# Substitutions in a nanobody against an Actinomadura DUF4352 protein

Target, a DUF4352 domain-containing protein from Actinomadura: MNKLTAALVGGAALATTLATALPASADAGHRVAPNASLQGTADVSSAAKMVRTGKIHYYKAKEIRGAKVYGHWYWARKGKAPAFVFVVIKVKDTRGDGKSAGFCYDLSASKTEPAIHDWCLVNRNGNGTTSRFTGALEGGQKFRVYAAVGRLDTKKHIFYTSLVGPKFRVR

Starting nanobody, numbered sequentially along the chain: EVQLVESGGGLVQTGDSLRLSCAASGSLSDDVVMAWFRQAPGKQRELVARVLNDGSTLYADFAKVRFTISRDTAKQTVYLQMSSLRPEDTAVYYCAVGTPLRLYWGQGTQVTVSS

Predicted complex (target, then binder):
């Protein structure tokens, strides 16, 4: 009885799976960027017309198993506001494995400067679908991106990555 | 526009403590990260610590024991409590604030630790 009870408590509860899946540290997941916050101070939702002022630059992250991440960016202006970088982001989910594809990024000035924090945009629509996001990066903010696959906690708005691609600087 | 104003730097002796403060002016979204970086002469700027809205923190290895980052969200202010200072901690300390769209930097405050 004690041996069986100990095995039930130890074996089933630990969860040898729980121990191997170690609870995330306070910083294990990446915050999902709020959809509206990608508009920036240029307020692309206002009635003022956005005008492209520079060449269109295309980008594609190295594809990983389960995620294809790509898009383009260009300089733009809205009324008399300072110019900004307008970004179009596409995230394709390429596997039917119950995980989500993500576009993850940080805002850093150089390749070697450590990121202050990473944010992600997550395709929530499953295998074979492509989610489209847009953003306005104030002050010509530079950014580095990577593809990711993981599990989205929709209540906490946290994306727990299980596979990530190499980070590269888009601009 | 967001401006960051650091204070609390100065000249101190080995073993002293200092508290750096950085107040953000202007309107910030709720989803911001506040951090301290430092740059010693001739070196690349490096992260010291950062803190999220929910209070979770990340420290560089050199800072984990001797430094504490904290924030007051209502005042839009981030602090760095530095204890047991060493000459190797001599640097310009920069406040940084990150939103999903932009990274803001302060002008920096000098910390000099004499032997």

All structures and effects described here come from computational prediction, not from measurement.

## 1. P100W and L101Q

Together, the CDR3 substitutions P100W and L101Q greatly weaken predicted binding relative to the starting nanobody, our first reference. Originally, P100 rests against target W119 and hydrogen-bonds through its backbone to target Y105, while L101 meets target L38 and L137. The mutant cannot be placed reliably, and neither substitution can be blamed alone.

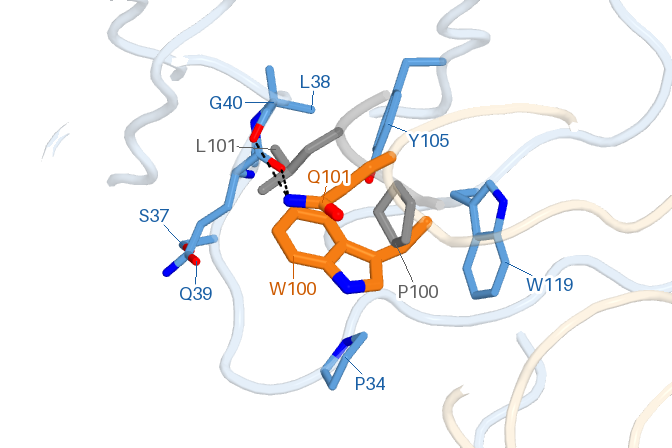
P100W and L101Q near target L38, Y105 and W119, with old side chains gray, new ones orange and target residues blue. Each close-up shows one of several predicted models, with close polar atoms joined by dashes; the description keeps to bonds found in a majority of the models.

## 2. L52K

Here is what L52K does to this binder: it sharply lowers predicted affinity. In CDR2, L52 lies against target R31 and H117. Lysine yields no dependable binding mode, perhaps because it brings a positive charge beside that arginine.

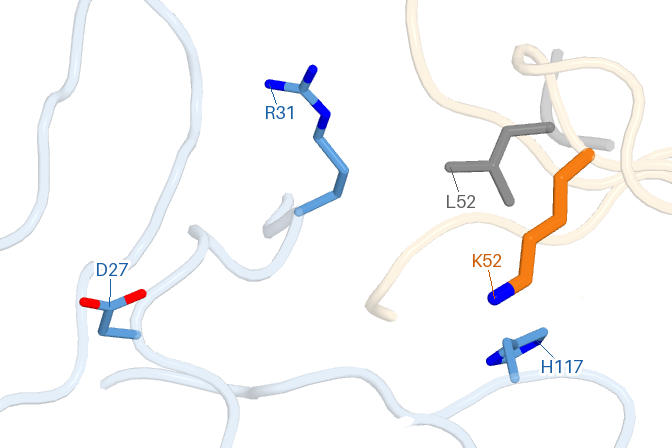
L52K beside target D27, R31 and H117.

## 3. T99W

Consider T99W in CDR3, which is predicted to make binding far worse. T99 only grazes target L107 and W119. With tryptophan, no convincing complex emerges, suggesting that there is little room for a large ring.

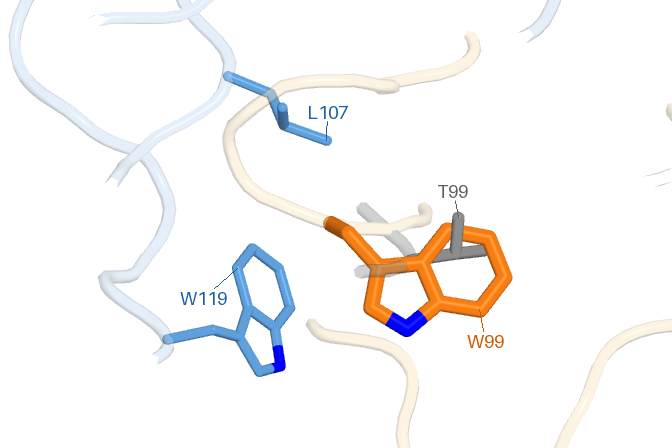
T99W laid onto the reference pose, near target L107 and W119.

## 4. L58Q

Against the target, the L58Q mutant is predicted to perform better than the reference. In CDR2, L58 has no persistent target contact, whereas glutamine brushes target D27. A polar group may suit this edge of the interface, although so light a contact explains little. L58Q is carried forward.

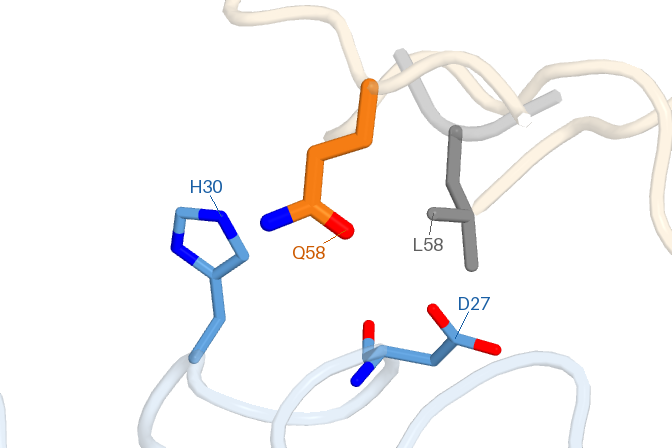
L58Q near target D27 and H30.

## 5. V33I

V33I leaves the binder's modelled hold on the target much looser. In CDR1, V33 nestles against target I116 and H117. Isoleucine adds just one carbon, yet the mutant has no reliable placement, which suggests a closely fitted site.

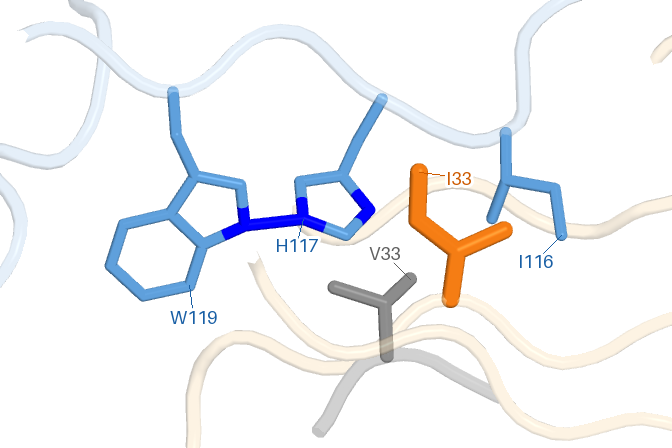
V33I beside target I116, H117 and W119.

## 6. L52F and L101R

If the binder acquires L52F and L101R, the complex is expected to be more stable. In the reference, L52 contacts target H117; phenylalanine also reaches target R31, and aromatic rings often pair well with arginine. At binder position 101, leucine's contacts with target L38, G40 and T41 give way to packing against target A136 and E138, with a salt bridge and a backbone-to-backbone hydrogen bond to E138.

The binder also repositions: S56 hydrogen-bonds to target R31, P100 meets target P34 and W105 meets target P114, while R45 loses its salt bridge to target E113. This comparison cannot divide the credit, and both substitutions join L58Q in the reference.

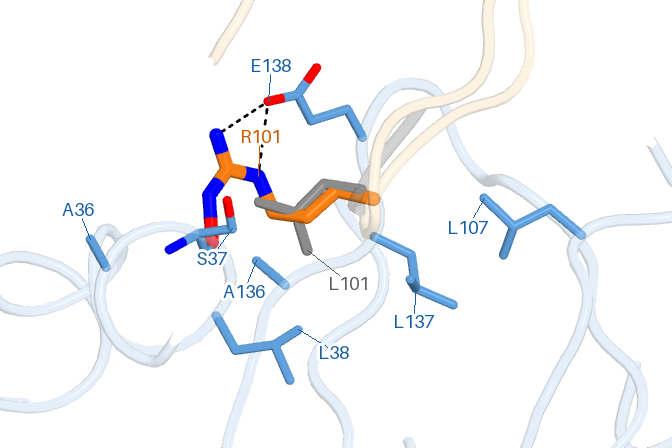
L101R among target L38, A136, L137 and E138.

## 7. A35F

For A35F in CDR1, the prediction is greatly weakened binding. Both side chains contact target I116, but the ring appears to push the binder out of position. V33 loses target I116 and W105 loses target P114, and new contacts with target S37, L38 and Q141 evidently do not compensate.

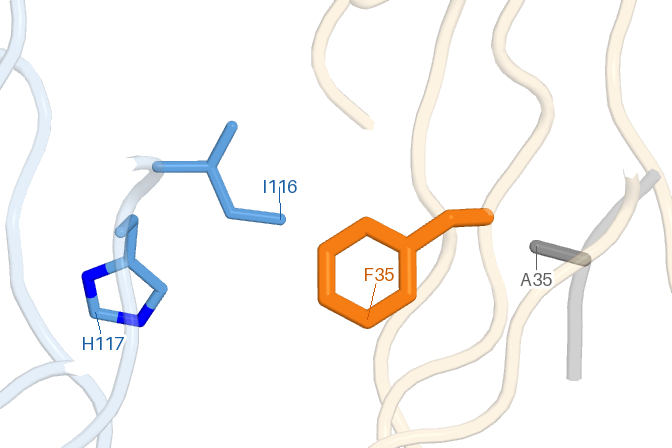
A35F beside target I116 and H117.

## 8. R50W and A96W

Introducing R50W and A96W lowers predicted affinity steeply. R50 in CDR2 hydrogen-bonds to the backbone of target I116, a residue that A96 in CDR3 lightly touches. The mutant has no trustworthy docked structure. Loss of the bond or crowding by either ring could be responsible.

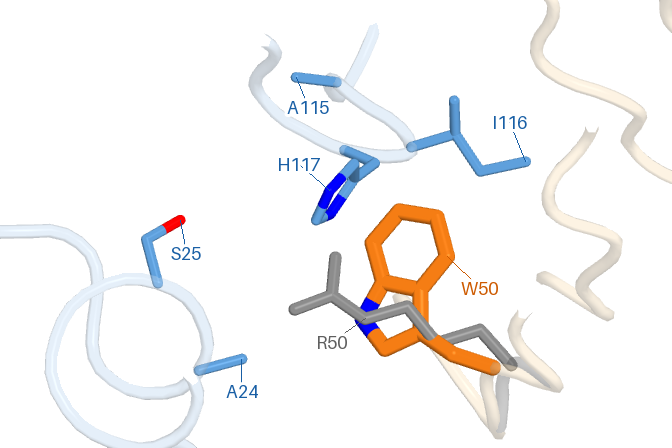
R50W laid onto the reference pose, near target A115, I116 and H117.

## 9. T99V

Consider T99V, which worsens computed binding. Valine skims target L107 and W119 just as threonine does, but the binder shifts. R102 gains contact with target Q141, while R101 loses its backbone hydrogen bond to target E138. Since valine and threonine are similar in size, the hydroxyl may help maintain the shape of CDR3.

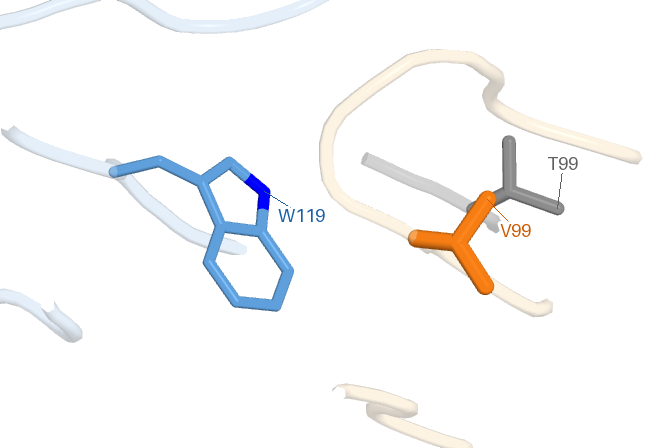
T99V beside target W119.

## 10. R50Y and D54N

The mutant carrying R50Y and D54N is predicted to perform far worse than the reference. These CDR2 substitutions remove the arginine that bonds to the backbone of target I116 and the negative charge that pairs with target R31. Either loss might explain why no clear binding mode remains.

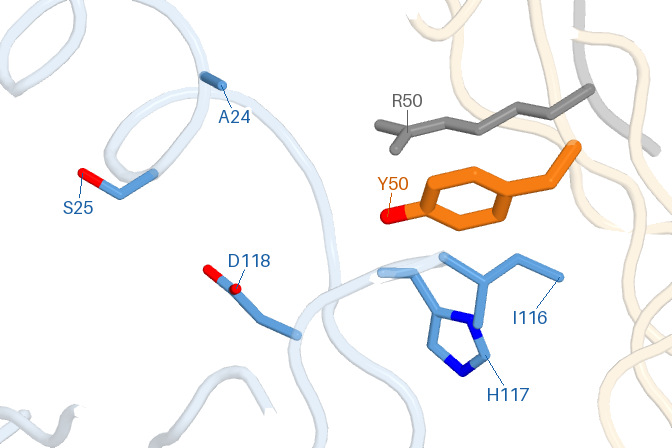
R50Y near target I116, H117 and D118.

## 11. V33N and Q58A

V33N with Q58A leaves the predicted hold far looser. N33 keeps valine's contact with target H117 but loses target I116, and A58 gives up glutamine's contact with target A24. The binder moves, regaining the salt bridge from R45 to target E113 but separating S56 from target R31 and W105 from target P114. A polar amide may be a poor partner for isoleucine, though its effect is not isolated here.

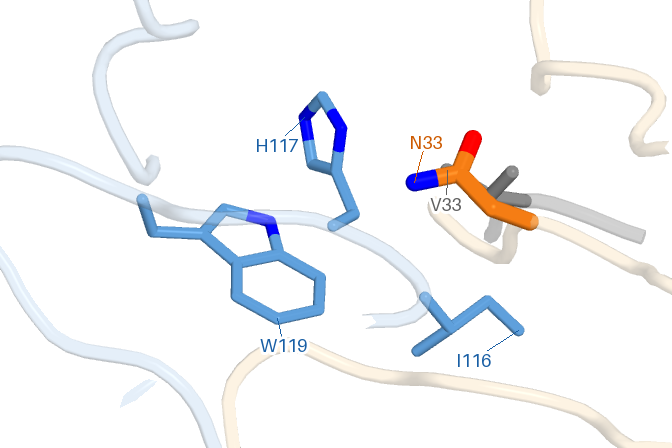
V33N beside target I116, H117 and W119.

## 12. L103A

Assuming the binder acquires L103A in CDR3, the modelled complex becomes more stable. Alanine gives up leucine's packing against target I116 but retains the backbone hydrogen bond to target Q141. W105 now contacts target I116, while V33 and A35 cease to, and the backbone of T99 bonds to target W119. The smaller side chain may let the loop settle more closely. L103A joins the reference.

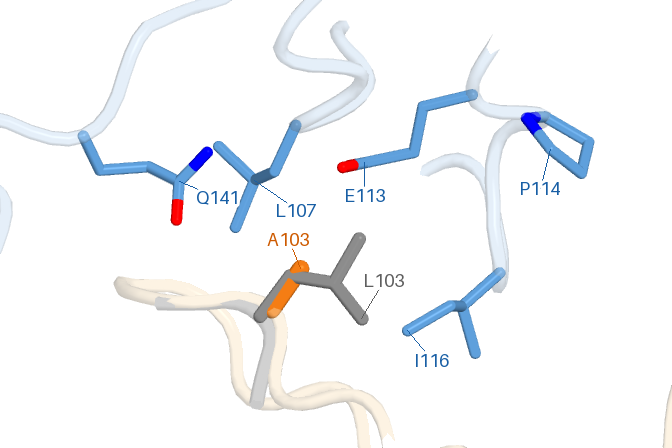
L103A among target L107, P114, I116 and Q141.

## 13. R101L

For the reversion R101L, the computed verdict is much weaker binding. R101 lies against target S37, L38, A136 and E138, hydrogen-bonds to the backbones of S37 and E138, and forms a salt bridge with E138. Leucine offers only packing against target G40 and L137. This single substitution isolates the value of arginine, which probably comes from its polar interactions.

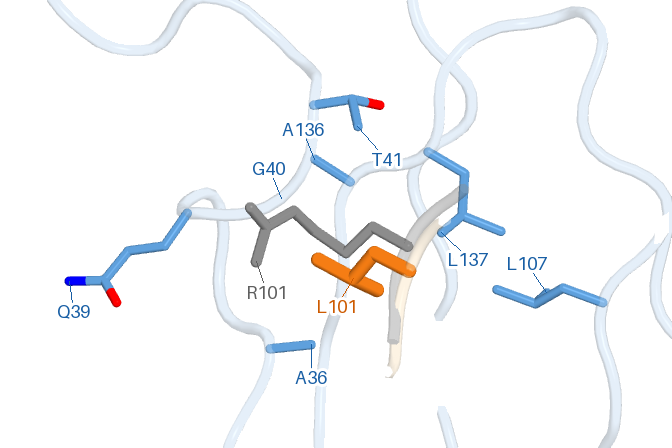
R101L near target G40, A136 and L137.

## 14. Q58E and R101Y

Combining Q58E with R101Y lowers predicted affinity. Q58 grazes target S25 and A28, whereas glutamate finds no lasting partner. Y101 contacts target Q39 and bonds to its backbone, but lacks arginine's salt bridge to target E138. R102 also loses target E138, and A103 its bond to target Q141. Disruption of CDR3 is a plausible cause, although Q58E may contribute.

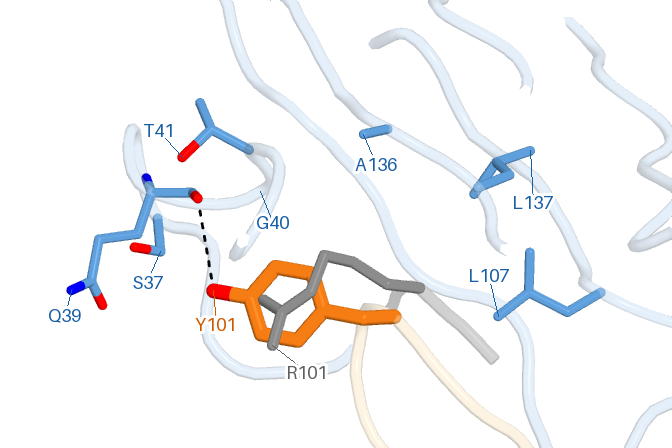
R101Y near target S37, Q39 and A136.

## 15. A96Y

Consider A96Y, which is expected to worsen binding severely. In this reference, A96 sits against target I116. Tyrosine keeps that contact, but R50 loses its hydrogen bond to the same residue's backbone, suggesting that the ring crowds a useful interaction.

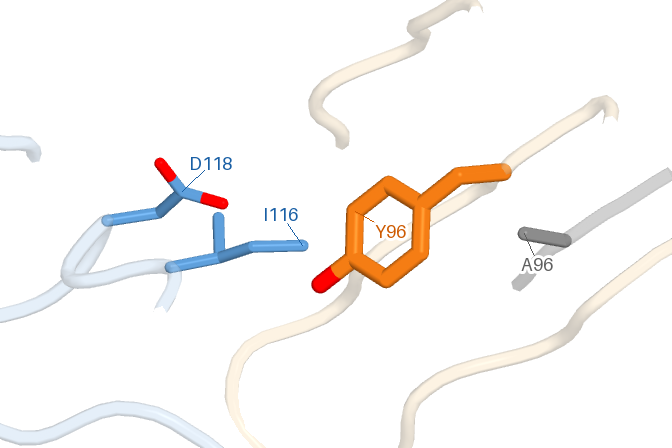
A96Y beside target I116 and D118.

## 16. Y104K

Against the target, the Y104K mutant is predicted to fare far worse than the reference. Y104 in CDR3 hydrogen-bonds to target E138, while lysine merely brushes target I116. R101 loses target A136 and its backbone bond to target E138, and R102 also loses its packing against that glutamate. The tyrosine may therefore help position its neighbors.

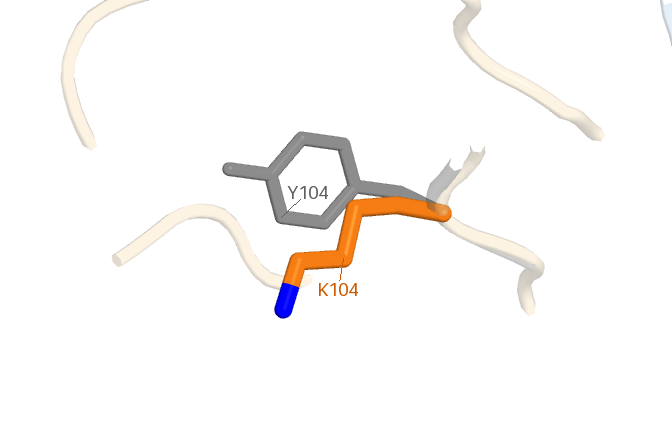
Y104K, with the reference binder laid onto the new pose and no target residue near enough to draw.

## What the target wants from a binder

The best design carries L52F, L58Q, L101R and L103A, and its predicted binding is far better than that of the starting nanobody.

Final sequence: EVQLVESGGGLVQTGDSLRLSCAASGSLSDDVVMAWFRQAPGKQRELVARVFNDGSTQYADFAKVRFTISRDTAKQTVYLQMSSLRPEDTAVYYCAVGTPRRAYWGQGTQVTVSS

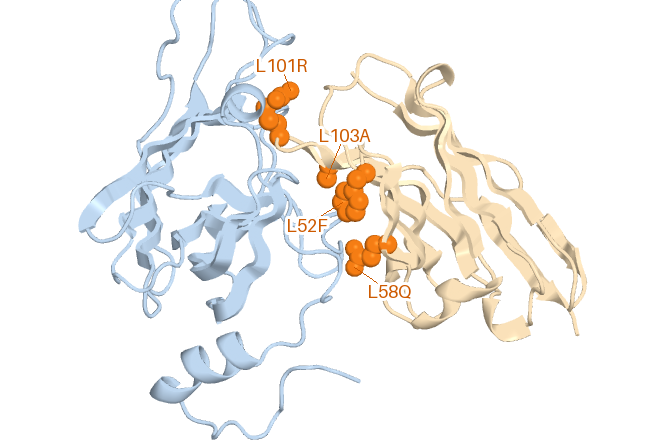
The final complex, with the target pale blue, the binder pale orange and the substituted side chains as orange spheres.

The predictions favor a CDR3 organized around target E138, with arginine at 101 for the salt bridge, R102 for packing and tyrosine at 104 for a hydrogen bond. The backbones of binder T99, P100 and A103 bond to target W119, Y105 and Q141, respectively. Threonine is preferred at 99, and a small side chain at 103.

Around target R31 and H117, they favor aromatic F52, acidic D54 and hydrogen-bonding S56 in the binder, with neutral, polar Q58 at the edge. Along the target stretch from E113 to W119, they favor compact V33, A35 and A96, the hydrogen bond from R50, and packing by framework F37 and W105.

They argue against added bulk at binder positions 33, 35, 96 and 99, lysine at 52 or 104, and giving up R101. Replacing R50 also looks unfavorable, though it is tested only alongside other substitutions.